Designing an antibody Fv against TusB

The target is the sulfurtransferase complex subunit TusB from Gammaproteobacteria, whose residues carry no prefix: MNSQRNRESCLHLLAAAGGEARQACLANCRAGDTLLLLDTGVIQLPGAEGALAGADADRVCFLAADLRAHGLESVAAGAGFEVVDDTEFPELLRRHPHCVTWT

We start from this Fv, numbered sequentially along its heavy (H:) and light (L:) chains: VH: EVQLVESGGGLVQPGRSLRLSCAASGFNIRSVGVHWVRQAPGKGLEWVSGIAAGSDRTDYADSVKGRFTISRDNAKNSLYLQMNSLRAEDTALYYCAKYEIDPDDDFKLKVYWGQGTLVTVSS VL: DIQMTQSPSSLSASVGDRVTITCRASQSVGDALNWFQHKPGKAPKLLIYGASSLASGVPSRFSGSGSGTDFTLTISSLQPEDFATYYCQQYSNGGTRTFGQGTKLEIK

The two are predicted to dock like this:
């Protein structure tokens, strides 16, 4: 019933490029949440306009180091996707009471 | 077909307000970074404001902070710029723009622009 | 905001010439730098992103180089359609962007 309050937000760490993990992650995103794509999850960037458009999270972002490892950092930043570096990651963890990793 | 159509420009007195709209078609406005860029008569391009893709993070040029507010209405697939406390130096042609990763050209970056809407701030 | 200073403010060149335009940032922007072309009566066009990456649909005579604070746009063989004003733009702060003041290229 009262399963959602903004102060009970979740940080979703999506490390999978597709499949059941991706589907479950997107289905569990709620207002107030942050979705961070990392590891191989960042390769979804070319399809992000369609694939991630329906995520209910307030914030969708990509880890800079993992984008760089896949050669995607310049195009992601240039296209206006939110890119976060390693110094910002601990702040994301502190902002959200819950953190779930989807693999 | 990607299209961006600006509207809401016009003649307005200093100190007044004006709201610009940018209607998007052919793409989902929530999924891309979108921006307002202006060019004053005889001057260069000036970035005004932007909203990140998939996020509510907004950013503003120093020249407009506190006076302008960018917003997005996902249901109407539209971008807005609320311009308060207008000054003569805000006189410009205002463009909305969006970036695209082009799957047909090796995922290179491309930018789409509207035609612009003219704002004139004058007594 | 980060200041972007272009040089020269204007230049004239002949068809076939190699043209270079420079841009200097007031602080390091890494490689987060775009180059735009703007012709009278038309919308601006992205030429280069990430300092050196060619944007979609842009002829290969355009190239970019540099990192940190100093950047160069090169047109290897100037064509009549390259008459325009050119702008650099930084995007290193994630959200804010800043254009240079522009360089007007005139064809002799």
């Amino acid at each position: 019933m009262n399963s959602q309050r903004n102060r009970e937000s979740c940080l979703h760490l999506l490390a999978a490029a597709g499949g059941e993990a991706r589907q479950a992650c997107l289905a569990n995103c709620r207002a107030g949440d942050t979705l961070l794509l990392l590891d191989t999850g960042v390769i979804q960037l070319p399809g992000a306009e369609g694939a991630l458009a329906g995520a209910d999270a307030d914030r969708v972002c990509f880890l800079a180091a993992d984008l760089r490892a896949h050669g995607l950092e310049s195009v992601a930043a240039g296209a206006g996707f939110e890119v976060v570096d390693d110094t910002e990651f601990p702040e994301l963890l502190r902002r959200h009471p819950h953190c779930v990793t989807w693999t | 077909e990607v299209q961006l159509v600006e509207s809401g420009g016009g003649l307005v007195q200093p100190g007044r307000s004006l709201r610009l709209s940018c209607a998007a078609s052919g793409f989902n406005i929530r999924s891309v970074g979108v921006h307002w860029v202006r060019q004053a008569p005889g001057k260069g391009l000036e970035w005004v404001s932007g909203i990140a893709a998939g996020s509510d993070r907004t950013d503003y040029a120093d020249s407009v902070k506190g006076r302008f507010t960018i917003s997005r209405d996902n249901a109407k697939n539209s971008l807005y710029l609320q311009m308060n406390s207008l000054r003569a130096e805000d006189t410009a042609l205002y463009y909305c723009a969006k970036y695209e990763i082009d799957p047909d050209d090796d995922f290179k970056l491309k930018v789409y622009w509207g035609q612009g809407t003219l704002v004139t701030v004058s007594s | 905001d980060i200041q972007m200073t272009q040089s020269p403010s204007s230049l004239s060149a002949s068809v076939g010439d190699r043209v270079t335009i420079t841009c200097r940032a007031s602080q390091s922007v890494g490689d987060a730098l775009n180059w735009f072309q703007h012709k009278p009566g038309k919308a601006p066009k992205l030429l280069i992103y990430g300092a050196s990456s060619l944007a979609s649909g842009v002829p290969s005579r355009f190239s970019g180089s540099g990192s940190g604070t100093d950047f160069t746009l090169t047109i290897s063989s100037l064509q009549p359609e390259d008459f325009a004003t050119y702008y650099c733009q930084q995007y290193s702060n994630g959200g804010t962007r800043t254009f240079g003041q522009g360089t007007k290229l005139e064809i002799k």

Every structure and outcome here is a model's prediction, and none comes from experiment.

We begin with H:D56→P/H:F107→I, and predicted binding is improved, so this becomes the baseline. In CDR-H2, H:D56 sits near the target's D58, whereas proline rests against R59. In CDR-H3, isoleucine takes over the phenylalanine's contact with P46. Relief of charge repulsion is a plausible reason for the gain, though we cannot separate the edits.

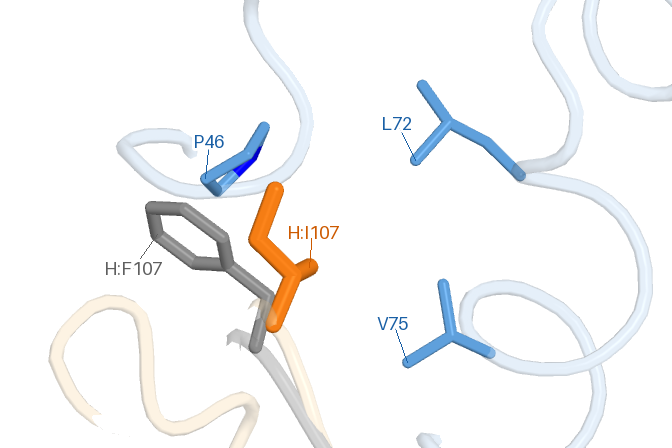
H:F107→I beside P46, L72 and V75, with the old side chain gray, the new one orange and target residues blue. In every panel, a dashed line is a polar contact in that particular model; the discussion ignores those that don't recur across predictions.

Round two, H:G54→F/H:P56→D/H:I101→L/H:V111→A, leaves predicted binding unchanged, and the baseline stays. The new CDR-H2 ring lies against A48, E49, L52, V60 and F81, but aspartate gives up R59. In CDR-H3, leucine trades F81 for P46, and H:111 has no steady contact either way. Gains and losses may be cancelling.

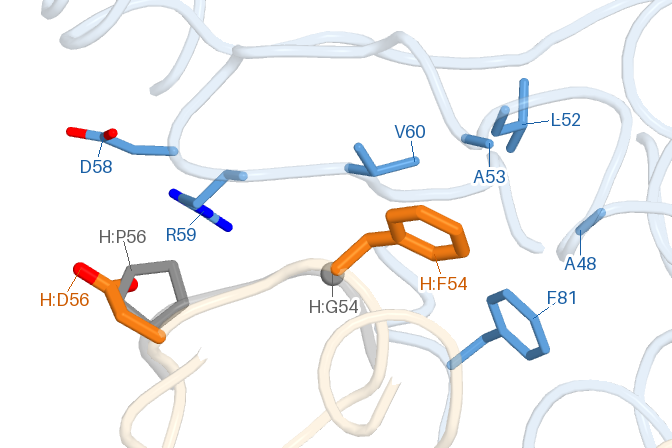
H:G54→F and H:P56→D with L52, D58, R59, V60 and F81.

With H:R30→Y/H:R57→D/H:P103→A/H:L109→I in round three, the modelled interaction gets weaker. H:R30 in CDR-H1 hydrogen-bonds to the backbone of A53, A55 and A57, and tyrosine keeps only A57. In CDR-H2, an acid replaces the arginine beside the acidic E82. Either change could explain the setback, since the CDR-H3 edits leave their contacts much as they are.

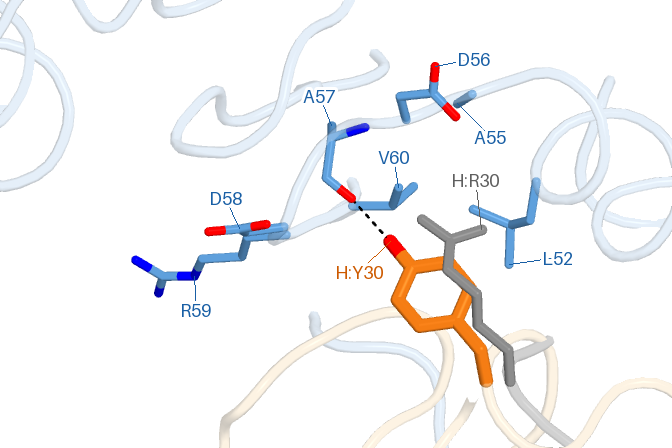
H:R30→Y by the target loop around A55, D56 and A57.

Round four brings H:G54→R/L:D31→E/L:Y49→F/L:Y91→H, a set predicted to be harmless but not kept. Arginine adds hydrogen bonds to the backbone of L52 and A55. Meanwhile L:E31 in CDR-L1 loses the bond to S74, and L:H91 in CDR-L3 keeps A77 but releases G78. Framework position L:49 touches V75 with or without its hydroxyl.

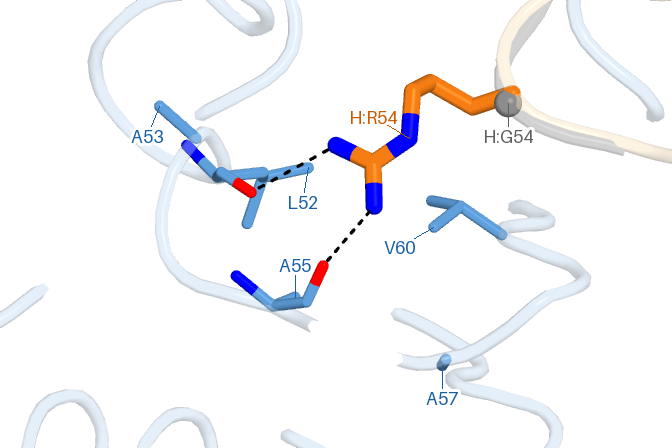
H:G54→R with L52, A55 and V60.

In round five we try H:S31→G/L:Y91→V, and predicted binding is unchanged. The smaller residues largely withdraw from the target, H:31 from E49 and L:91 from A77 and G78. Those contacts seem dispensable here, but the baseline stands.

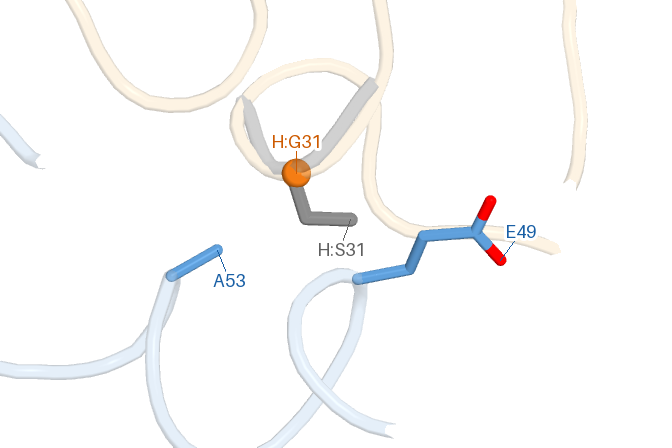
H:S31→G near E49 and A53.

Round six, H:A52→S/H:P56→D, is predicted to be harmful. H:52 only grazes the target before and after. Aspartate again leaves R59 and sits near D58, and a salt bridge gained between H:R57 and E82 comes with one lost between H:K98 and E49. An acid near D58 is a reasonable suspect, although round two tolerates it in other company.

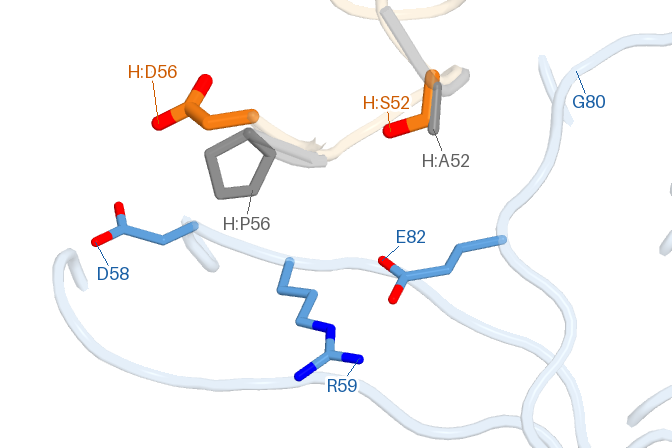
H:A52→S and H:P56→D with D58, R59, G80 and E82.

Round seven pairs H:S31→L/L:A32→F, and the modelled interaction gets stronger. Leucine in CDR-H1 keeps the serine's contact with E49 and extends to the hydrophobic L52 and V60. In CDR-L1, where alanine has no lasting contact, phenylalanine lies along the helix at E73, S74 and A77. Both probably bury more surface, and both enter the baseline.

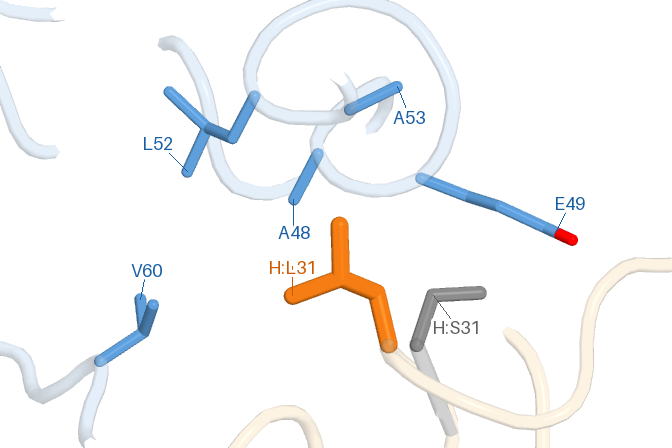
H:S31→L among E49, L52, A53 and V60.

Next comes H:L31→F/L:R97→Y in round eight, with predicted binding unchanged. Phenylalanine meets the same residues as leucine. In CDR-L3, arginine hydrogen-bonds to the backbone of A77 and G78, and tyrosine to that of A77 and G80, suggesting that another long donor can serve. We keep the baseline.

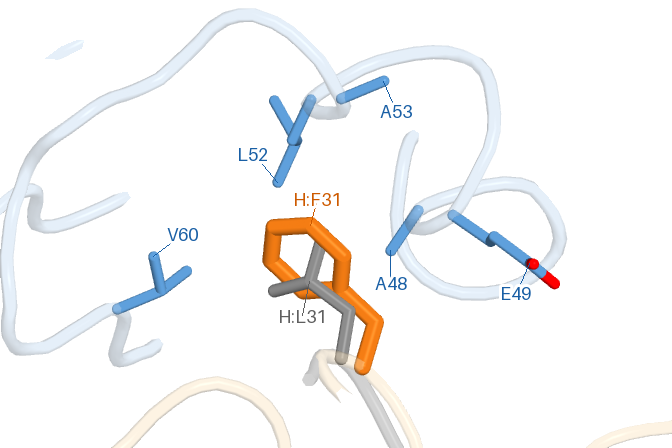
H:L31→F among E49, L52 and V60.

Round nine, H:G33→S/H:I107→V, is predicted to be harmless and is not carried forward. Serine in CDR-H1 touches G80 but loses the glycine's backbone hydrogen bond with A79. The shorter valine keeps P46 and lets go of L72.

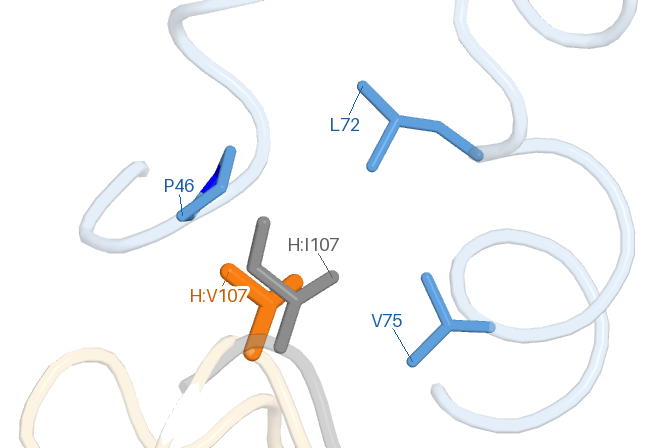
H:I107→V beside P46, L72 and V75.

After H:L31→S/H:P56→I in round ten, predicted binding is unchanged, and so is the baseline. Serine gives up L52 and V60 but hydrogen-bonds to the backbone of E49. Isoleucine moves the H:56 contact from R59 to D58, where it also pairs backbone to backbone. The new polar contacts may offset the lost packing.

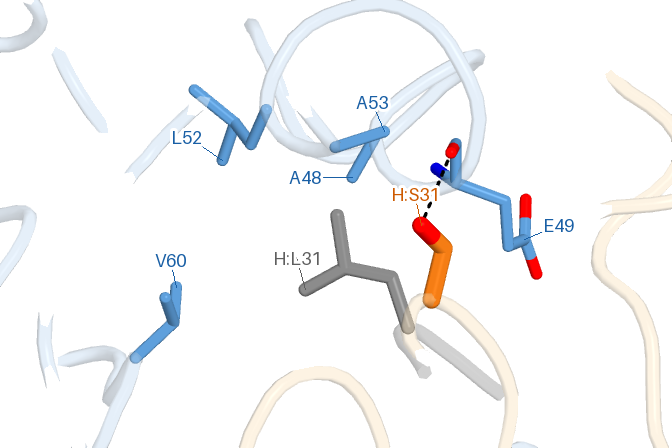
H:L31→S with E49, L52, A53 and V60.

Round eleven combines H:G33→F/H:A53→H/H:P56→D/H:I107→V, and predicted binding is sharply reduced. The new rings touch G80, V60 and F81, yet the backbone hydrogen bonds from H:33 to A79, H:53 to G80 and H:54 to V60 all disappear. Aspartate also loses R59, and valine L72. A likely reading is that bulk at H:33 or H:53 holds the backbones apart.

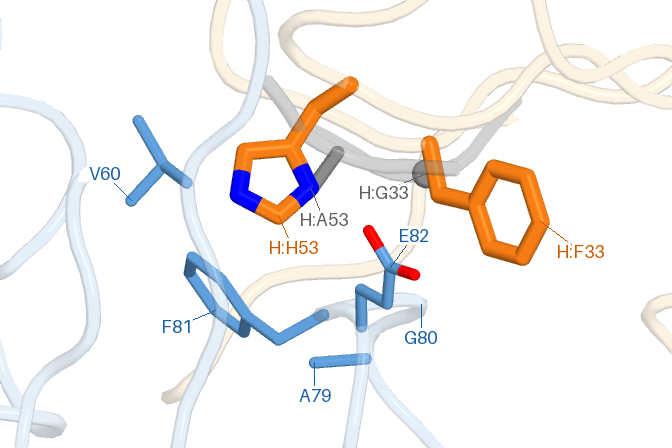
H:G33→F and H:A53→H with V60, A79, G80 and F81.

For round twelve we have H:R30→K/H:R57→W, which is predicted to be harmful. Lysine keeps the charge but loses the bonds to the backbone of A53 and A55, perhaps because it lacks arginine's broad array of donors. Tryptophan still leans on E82 but cannot form the salt bridge that H:R57 makes in this baseline.

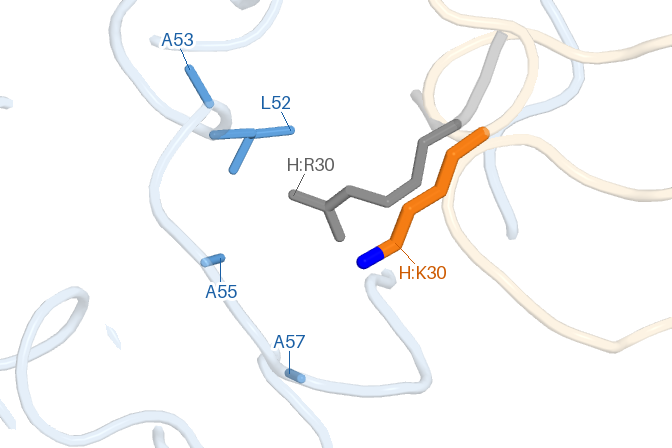
H:R30→K near A53, A55 and A57.

In round thirteen, H:V32→H/H:G33→S/H:G54→L/H:I107→H is predicted to be helpful and becomes the baseline. In CDR-H1, histidine turns a simple contact with E49 into a hydrogen bond, and serine this time bonds to the backbone of A79 while touching G80. Leucine keeps the backbone pairing with V60 and adds side-chain packing there. H:H107 holds P46 but not L72. A polar partner for E49 and a hydrophobic one for V60 make chemical sense, but the credit belongs to the set.

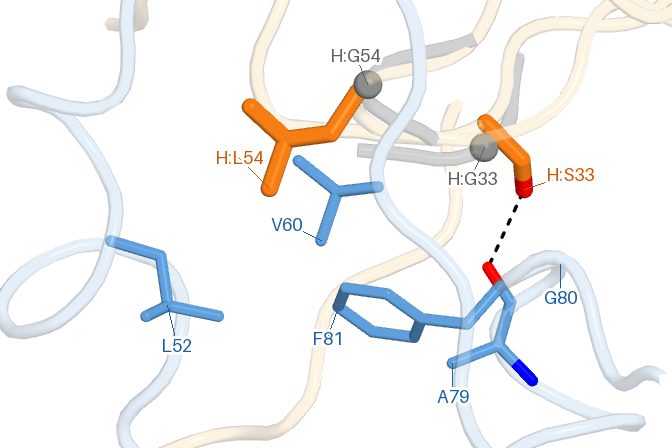
H:G33→S and H:G54→L with L52, V60, A79, G80 and F81.

Round fourteen tries H:L54→V/H:I101→V, and the modelled interaction gets weaker. H:V54 preserves the contacts with V60, while H:V101 keeps V75 but loses P46 and A79. The bond from H:S33 to A79 goes too. This suggests that H:101 needs the length of isoleucine or leucine, though the edit is not isolated.

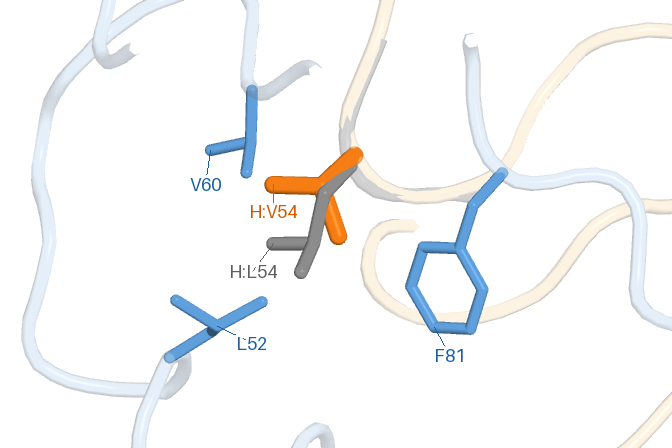
H:L54→V with L52, V60 and F81.

With H:R30→Y/H:S55→L/H:P56→E/L:R97→H in round fifteen, predicted binding is greatly reduced. Tyrosine and histidine fail to replace the arginines' bonds to the target backbone, and glutamate loses R59. Leucine in CDR-H2 touches E82 but cannot hydrogen-bond to it as serine does. The Fv shifts on the target, plausibly because several anchors go together.

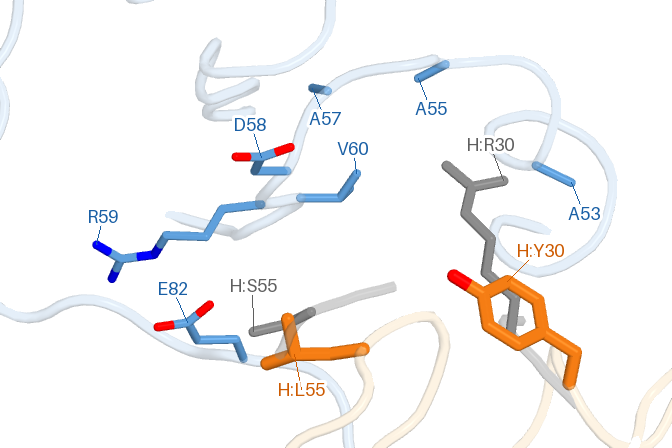
H:R30→Y and H:S55→L with A53, A55, R59 and E82.

Round sixteen, H:L31→I/H:S55→T/H:Y99→R/H:L109→V, is predicted to be very harmful. Isoleucine keeps E49 and A53, and threonine keeps the bond to E82. In CDR-H3, arginine replaces a ring against A79, and valine trades A79 for V75. Nearby, H:S33 and L:R97 lose their bonds to A79 and G78, respectively. A charge at this snug helix end may be costly, but the contacts do not fully explain so large a drop.

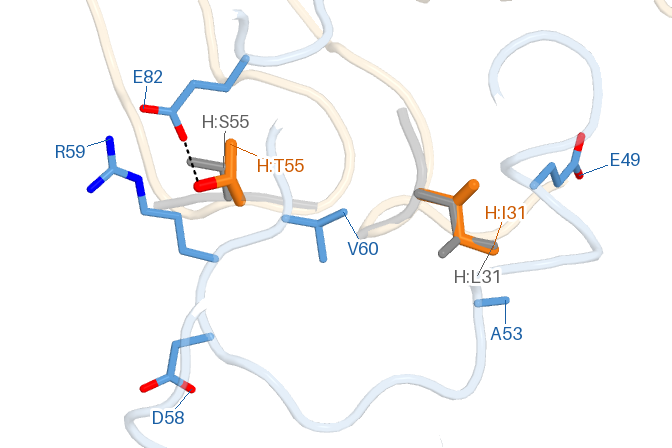
H:L31→I and H:S55→T with E49, A53, R59 and E82.

The best design is therefore the baseline from round thirteen, with predicted binding greatly improved over the start and a confidently modelled interface. It carries H:S31→L/H:V32→H/H:G33→S/H:G54→L/H:D56→P/H:F107→H/L:A32→F.

Its sequence is: VH: EVQLVESGGGLVQPGRSLRLSCAASGFNIRLHSVHWVRQAPGKGLEWVSGIAALSPRTDYADSVKGRFTISRDNAKNSLYLQMNSLRAEDTALYYCAKYEIDPDDDHKLKVYWGQGTLVTVSS VL: DIQMTQSPSSLSASVGDRVTITCRASQSVGDFLNWFQHKPGKAPKLLIYGASSLASGVPSRFSGSGSGTDFTLTISSLQPEDFATYYCQQYSNGGTRTFGQGTKLEIK

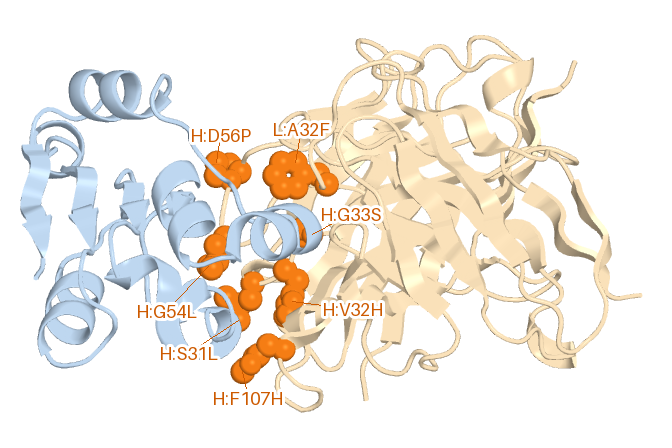
The whole final complex, with the target pale blue, the binder pale orange and side chains that differ from the start as orange spheres.

So what does TusB want from a binder? The predictions favor hydrogen bonds to its exposed backbone: arginine at H:30 for the loop at A53 and A55, a long donor at L:97 for the helix end at A77, and small residues at H:33 and H:53 that let the chains approach at A79 and G80. For its acids they favor polar partners, with H:H32 at E49, and H:S55 and H:R57 at E82.

Around these, they favor hydrophobic packing from H:L54 on V60, H:P56 on R59, and H:Y99, H:I101 and H:L109 around A79, with a ring at L:32 against E73 and S74. H:31, H:54 and H:107 accept a range of side chains. Since every edit comes in company, the warnings are inferences too: avoid acids at H:56 and H:57, bulk at H:33 and H:53, a shorter side chain at H:101, a charge at H:99, and replacing H:R30.